# Side-chain edits in a minibinder for a DUF35 protein

The target was a bacterial DUF35 domain-containing protein.

Target sequence: MSDQLDFPVPKDPDEHTYKGFFDGLQKKILRARQCCSCGQWQWPPHRFCSQCQSTEFDWHDIPHRGIVYSYTVMHRAFRDYFADKLPYGVVIVEAGPVHISGRFIGNPASLACGMPVGIAWDDLATKGASPAWQAV

Starting binder sequence: SKNYTLEELKQILFELVIYVFVFGPSEYYMEAIRKLVKEYGLYKLYFKIVEEIREFMKKNPRNPILFEDFNL

Backbone model:
Amino acid sequence: MSDQLDFPVPKDPDEHTYKGFFDGLQKKILRARQCCSCGQWQWPPHRFCSQCQSTEFDWHDIPHRGIVYSYTVMHRAFRDYFADKLPYGVVIVEAGPVHISGRFIGNPASLACGMPVGIAWDDLATKGASPAWQAV
Amino acid sequence: SKNYTLEELKQILFELVIYVFVFGPSEYYMEAIRKLVKEYGLYKLYFKIVEEIREFMKKNPRNPILFEDFNL
């Protein structure tokens, strides 16, 4: 298994579906979308609403603070960015109406479900990677 | 140059699947999964891992997702 995956620019095949999310990240704004037909919140973005199959969504700003809903600890670097950061945490954060996943900035041994976190804006977060979260 | 035990392959594939869940199923990550699964004949294991993680998350809200908690 290759440990030298590149992380600086993700090759996202469906940039249309993610456009509002990535545009937000470049402006240091966290965004998620909500189905126009049934009101279902969606993250990650998909072409169809899982509730009603509509393709119409609105993008909304969501809070930059939340609570850790779940996490895991990664012991392998599938991206070169992580090669000197093992082990690292990844989190699912309850941020307003959505569960958003991302990197944890800090010692993964400190992670606990229910702990408060806030977004961290590094170059990787703003250039199309997932958001990063840190203890607050 | 990969002399992985079966237990190591389970952990590697588990973490790769988690990575895809967290960072999204880009073609790059899916190709990494396909290569690993094809090279070591792990199709049944891959599908088991995906389903075990999904079922765990449904049954265990607000719980960490850690390899040692799965029977793979």
């Amino acid at each position: 298994m290759s440990d030298q995956l590149d992380f600086p620019v993700p090759k996202d095949p469906d940039e249309h579906t993610y456009k509002g999310f990535f545009d937000g990240l470049q402006k240091k704004i966290l965004r998620a979308r909500q189905c126009c037909s049934c009101g279902q919140w969606q993250w990650p973005p998909h072409r169809f609403c899982s509730q009603c199959q509509s393709t119409e969504f609105d993008w909304h700003d969501i809070p930059h603070r939340g609570i850790v809903y779940s996490y895991t600890v990664m012991h392998r670097a599938f991206r070169d960015y992580f090669a000197d950061k093992l082990p690292y945490g990844v989190v699912i954060v309850e941020a307003g109406p959505v569960h958003i996943s991302g990197r944890f900035i800090g010692n993964p041994a400190s992670l606990a479900c229910g702990m408060p976190v806030g977004i961290a804006w590094d170059d990787l977060a703003t250039k199309g990677a997932s958001p990063a979260w840190q203890a607050v | 140059s990969k002399n992985y035990t079966l237990e190591e392959l389970k952990q590697i594939l588990f973490e790769l699947v988690i990575y895809v869940f967290v960072f999204g199923p880009s073609e790059y990550y899916m190709e990494a999964i396909r290569k690993l699964v094809k090279e070591y004949g792990l199709y049944k294991l891959y599908f088991k891992i995906v389903e075990e993680i999904r079922e765990f998350m449904k049954k265990n809200p607000r719980n960490p997702i850690l390899f040692e908690d799965f029977n793979l």

All structures and binding outcomes here were computed, and none was tested by experiment.

## Val22→Ser + Arg62→Tyr

In the starting binder, the first reference, Val22 of helix 1 rested on target Val90, Ser101 and Gly102, while loop residue Arg62 formed a salt bridge with target Glu94. Predicted binding was greatly reduced. The binder shifted, Ser22 only grazed the target, and Tyr62 lacked the salt bridge. Lost nonpolar packing, lost charge pairing or both could explain this.

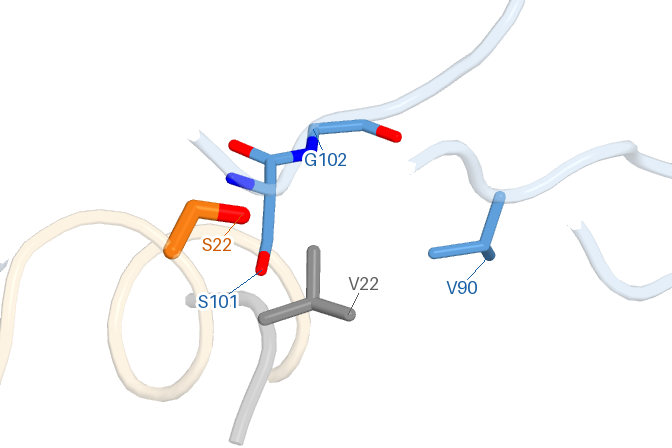
Val22→Ser near target Val90, Ser101 and Gly102, with the old side chain gray, the new one orange and target residues blue. Here and below, any dashes link polar atoms that lie close in one sampled model; the text counts only contacts that most of the models share.

## Arg62→Phe + Pro64→Trp

Binder Arg62 and Pro64 lay against target Tyr69 and Tyr71, respectively. This candidate was predicted to bind far worse. In a shifted pose, both new rings made only glancing contact, and the loop lost backbone hydrogen bonds to target Ser70 and Tyr71. The bulky pair probably could not fit along that strand.

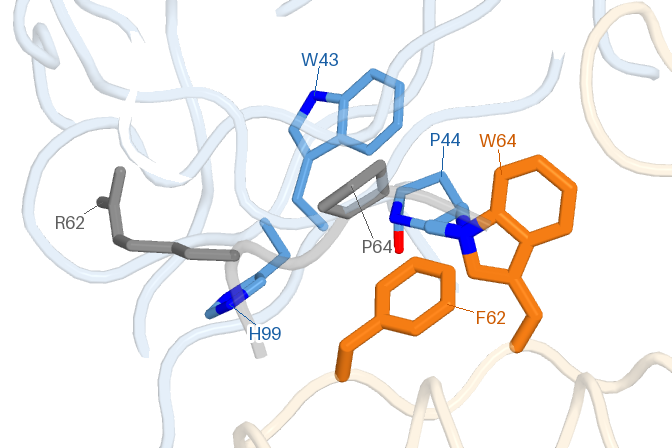
Arg62→Phe + Pro64→Trp near target Trp43, Pro44 and His99, with the old binder overlaid on the new pose.

## Tyr19→Leu

From helix 1, Tyr19 touched target Met74, Phe78, Arg79 and Phe82. The edit was computed to be strongly unfavorable. The pose moved and leucine reached only the first two, suggesting that the larger ring was needed to span this patch.

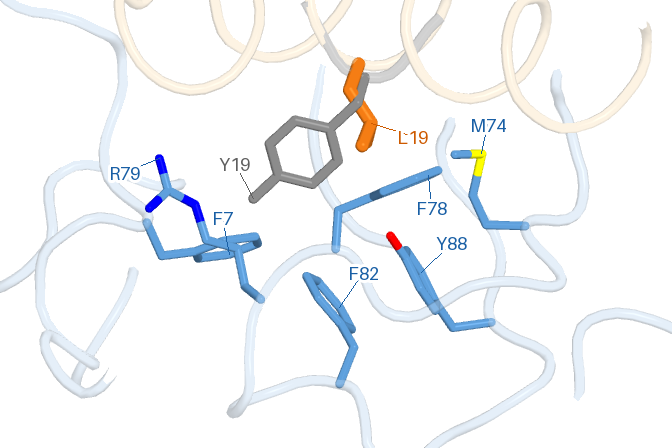
Tyr19→Leu among target Met74, Phe78, Arg79 and Phe82.

## Lys2→Ile + Tyr29→Gln + Asn63→Tyr

Binder Lys2 had no stable partner, Tyr29 hydrogen-bonded to target Arg79, and Asn63 made a backbone hydrogen bond with target Ser70. Predicted binding fell sharply. The candidate could not be placed reliably, so no contacts explained the loss.

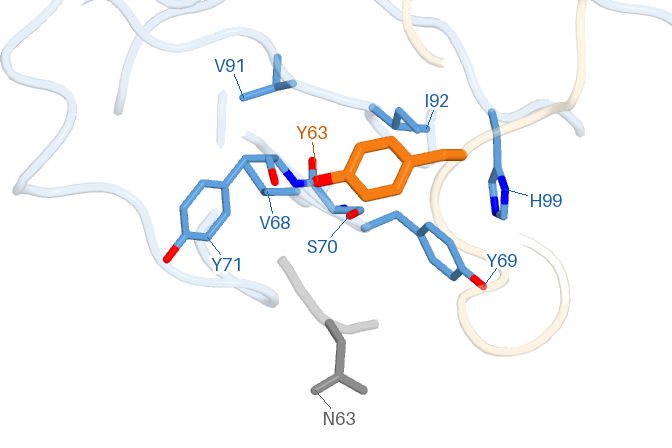
Asn63→Tyr, overlaid on the reference pose, near target Tyr69, Ser70 and Tyr71.

## Lys2→Tyr + Glu15→Trp + Arg62→Trp

Binder Lys2 was unengaged, whereas Glu15 and Arg62 formed salt bridges with target Arg76 and Glu94, respectively. The candidate was predicted to bind much worse. No dependable pose emerged, though trading two charge pairs for bulky rings was a plausible cause.

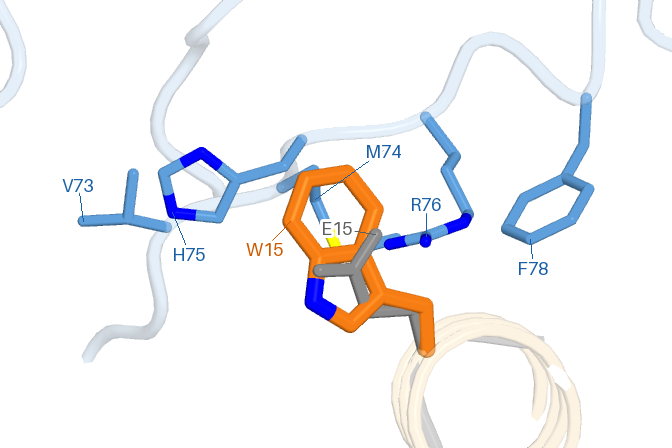
Glu15→Trp, overlaid on the reference pose, near target Met74, His75 and Arg76.

## Met30→Glu + Asn63→Lys

Met30 in helix 2 had no lasting target contact, and loop residue Asn63 bonded to target Ser70. Predicted binding improved, and this candidate became the reference. Lys63 kept the backbone hydrogen bond and Glu30 stayed unengaged, while a shift in pose removed the bond from binder Tyr29 to target Arg79. These contacts did not explain the gain.

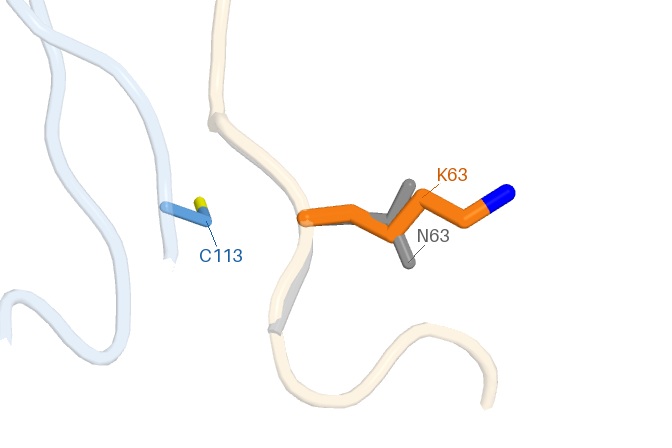
Asn63→Lys near target Cys113.

## Gln11→Leu + Glu15→Tyr + Glu27→Tyr

Binder Gln11 brushed target His75, Glu15 hydrogen-bonded to target His75 and Arg76, and Glu27 paired with target Lys11. Together, the edits were computed to be highly unfavorable. Tyr15 retained packing but no hydrogen bonds, and Leu11 and Tyr27 found no stable partners. Losing the two carboxylates probably mattered.

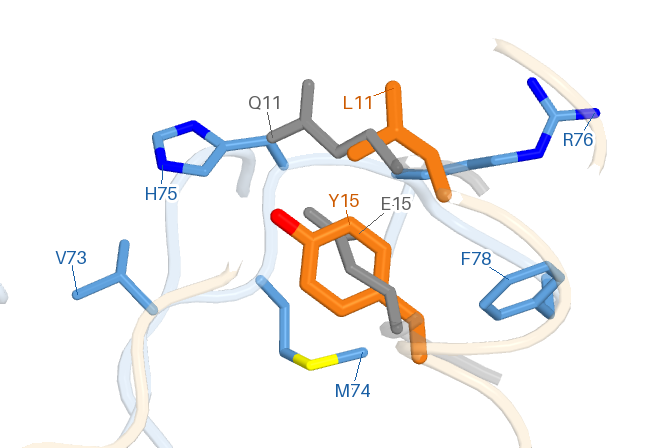
Glu15→Tyr + Gln11→Leu near target Met74, His75, Arg76 and Phe78.

## Glu15→Tyr + Ile18→Lys + Phe23→Tyr

Along helix 1, Glu15 bonded to the target backbone, Ile18 touched target Thr72, and Phe23 covered target Val90, Ser101 and Gly102. Predicted binding dropped steeply, and the pose was uncertain. Lost hydrogen bonds or new polar groups at packing sites may have been responsible.

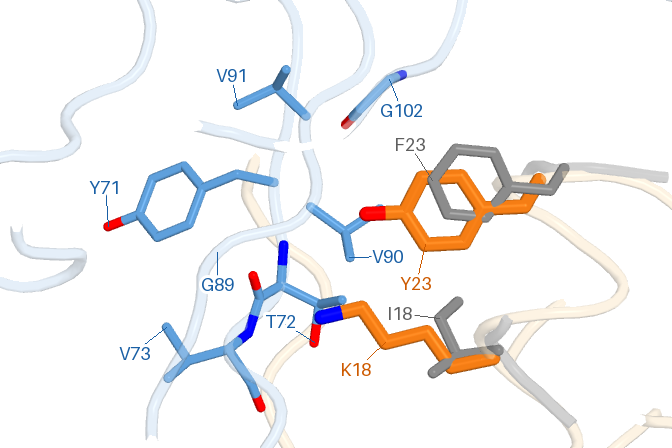
Phe23→Tyr + Ile18→Lys, overlaid on the reference pose, near target Thr72, Val90 and Gly102.

## Ser26→Leu

Ser26, in a binder loop, had no regular target partner. Predicted binding was essentially unchanged, and the edit was not kept. Leucine also stayed clear of the target, which probably explained the tolerance.

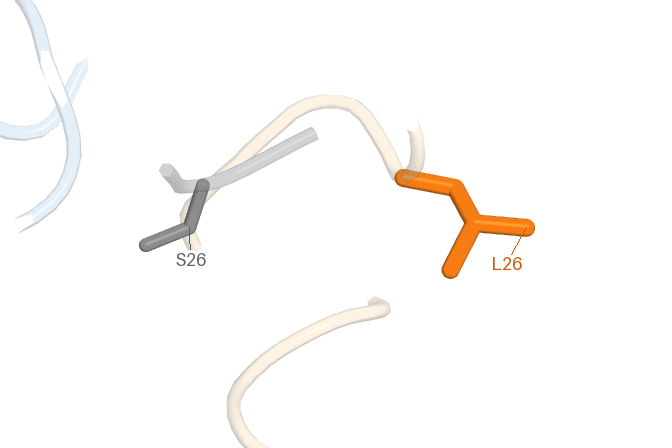
Ser26→Leu, with the old binder overlaid on the new pose and no target residue close enough to draw.

## Phe23→Met

Binder Phe23 lay over target strand residues Val90, Ser101 and Gly102. The candidate was predicted to bind better and became the reference. Met23 kept contact with target Val90 and Gly102. It gained no partner, but its flexible nonpolar chain may have fitted this surface more easily than a rigid ring.

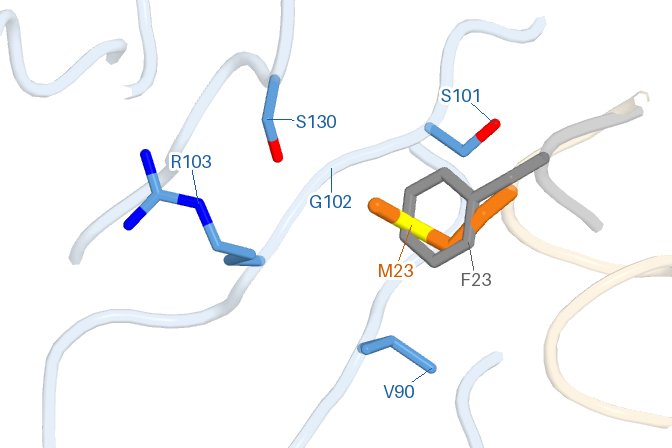
Phe23→Met beside target Val90, Ser101 and Gly102.

## Glu7→Lys

Glu7, early in helix 1, made no persistent target contact. The charge reversal was computed to be roughly neutral, and the reference stood. Lys7 was likewise unpaired, suggesting that charge mattered little here.

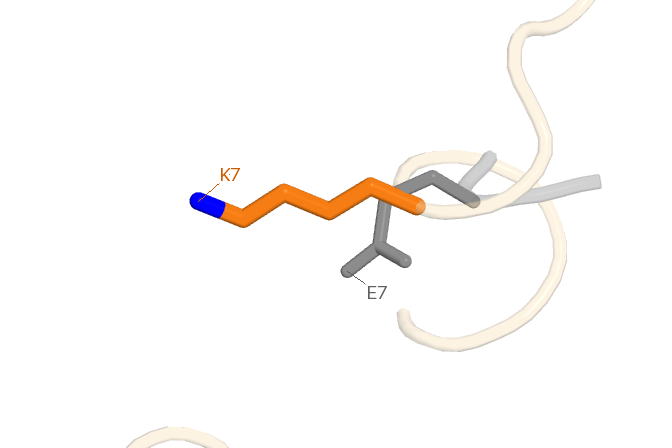
Glu7→Lys, with no target residue close enough to draw.

## Leu16→Gly

Binder Leu16 leaned against target Phe78. Predicted binding was severely reduced. Glycine scarcely reached the ring, and binder Ile12 and Tyr28 also lost their contacts with that residue. Leucine probably supported a hydrophobic cluster, and glycine may additionally have loosened helix 1.

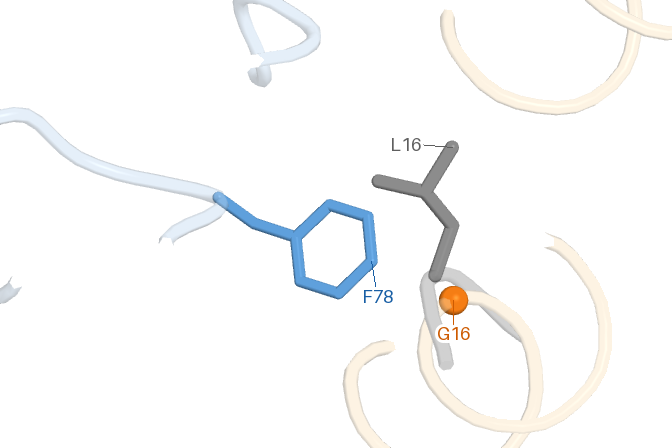
Leu16→Gly beside target Phe78.

## Glu7→Lys + Ile18→Ala + Tyr28→Glu

Binder Glu7 was unengaged, Ile18 touched target Thr72, and Tyr28 in helix 2 met target Phe78 and Arg79. The combination was computed to be favorable and became the reference. Glu28 formed a salt bridge with target Arg79, despite the like charge of target Asp6 nearby. Ala18 still touched target Thr72, and binder Val22 gained contacts with target Thr72 and Val91. Since Glu7→Lys alone had been neutral, the new charge pair or a closer fit around alanine seemed likelier causes, but neither was isolated.

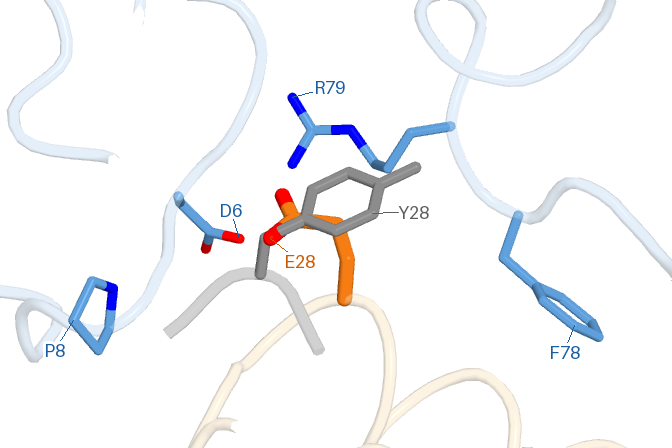
Tyr28→Glu near target Asp6, Phe78 and Arg79.

## Tyr4→Trp + Glu27→Trp + Pro64→Leu

Binder Tyr4 grazed target Arg76, Glu27 paired with target Lys11, and Pro64 sat against target Tyr71 and Cys113. This candidate was predicted to bind far worse. Without a trustworthy pose, loss of the salt bridge or of proline's rigidity remained only possible explanations.

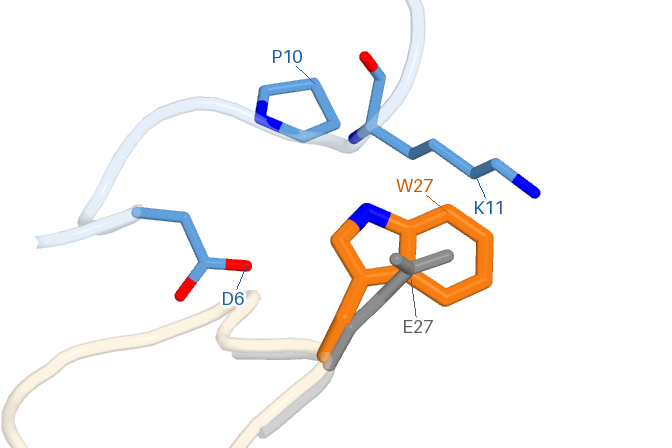
Glu27→Trp, overlaid on the reference pose, near target Asp6, Pro10 and Lys11.

## Tyr19→Val + Glu27→Asn + Leu66→Asp

Binder Tyr19 spanned target Met74 and Val90, Glu27 paired with target Lys11, and loop residue Leu66 covered target Tyr71 and Val73. Predicted binding was reduced. Val19 reached only target Met74, Asn27 hardly met the lysine, and Asp66 disengaged. Each loss could have contributed, despite some new contacts elsewhere.

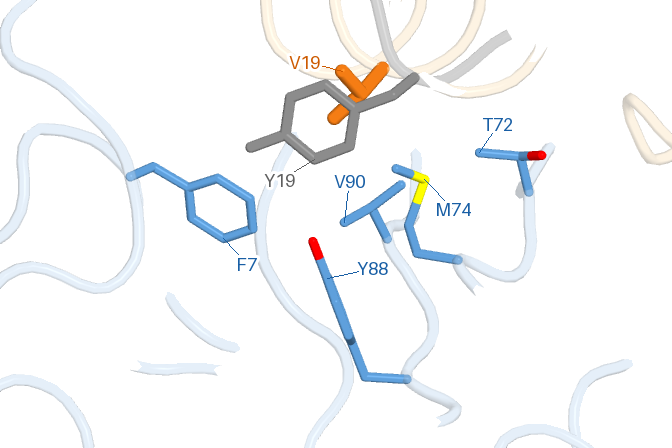
Tyr19→Val near target Met74, Tyr88 and Val90.

## Glu15→Gln + Ala18→Leu + Tyr19→His

Binder Glu15 hydrogen-bonded to target His75, Ala18 touched target Thr72, and Tyr19 rested on target Met74 and Val90. The edits were computed to be unfavorable. Gln15 still bonded to the target backbone and Leu18 kept its partner, but His19 made only faint contact. The pose shifted, and binder Val22 lost much of its packing. A smaller, more polar ring at 19 or added bulk at 18 may have unseated the helix.

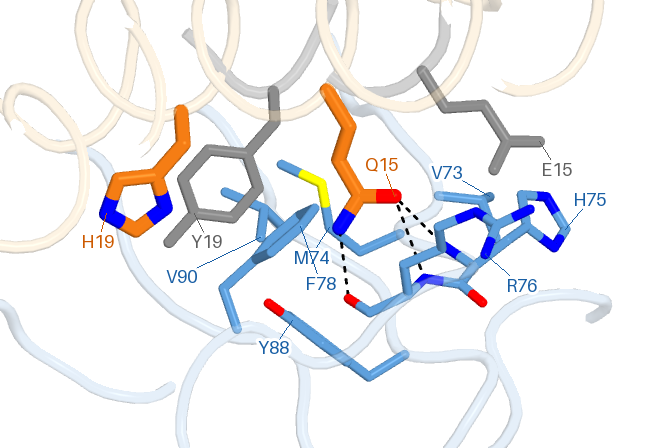
Glu15→Gln + Tyr19→His near target Met74, His75, Arg76 and Val90.

## The final design

The best design carried Glu7→Lys + Ile18→Ala + Phe23→Met + Tyr28→Glu + Met30→Glu + Asn63→Lys. It had a confidently modelled interface and was predicted to bind far better than the start.

Final sequence: SKNYTLKELKQILFELVAYVFVMGPSEEYEEAIRKLVKEYGLYKLYFKIVEEIREFMKKNPRKPILFEDFNL

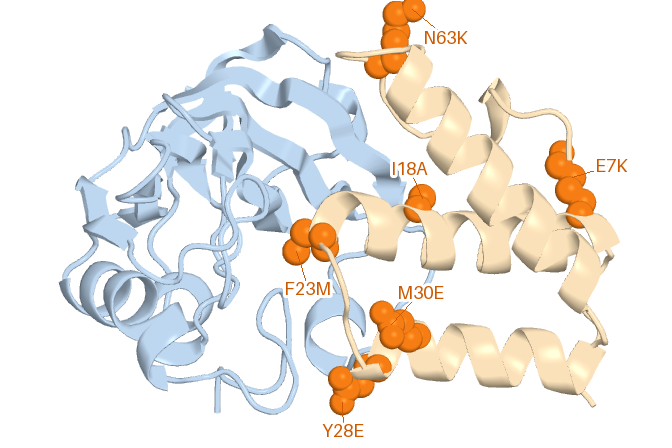
The final complex, with the target pale blue, the binder pale orange and side chains that differ from the start as orange spheres.

## What the target wants from a binder

The predictions favored a largely hydrophobic face on binder helix 1: Leu16 against target Phe78, Tyr19 across target Met74 and Val90, and Val22 and Met23 on the strands around target Val90. Single edits gave the clearest evidence, favoring leucine over glycine at 16, tyrosine over leucine at 19 and flexible methionine over phenylalanine at 23. Alanine sufficed at 18.

Around this core, the favored design placed binder Glu15, Glu27 and Glu28 opposite target His75, Lys11 and Arg79, respectively. Its loop from Pro61 to Leu66 followed the target strand from Tyr69 to Val73, using backbone hydrogen bonds and nonpolar packing by Pro64 and Leu66, while Arg62 paired with target Glu94.

Combined edits gave less certain guidance, but the predictions favored avoiding aromatic replacements at binder positions 15, 27 and 62, larger residues in place of Pro64, and polar or charged side chains at packing positions 18, 22 and 66.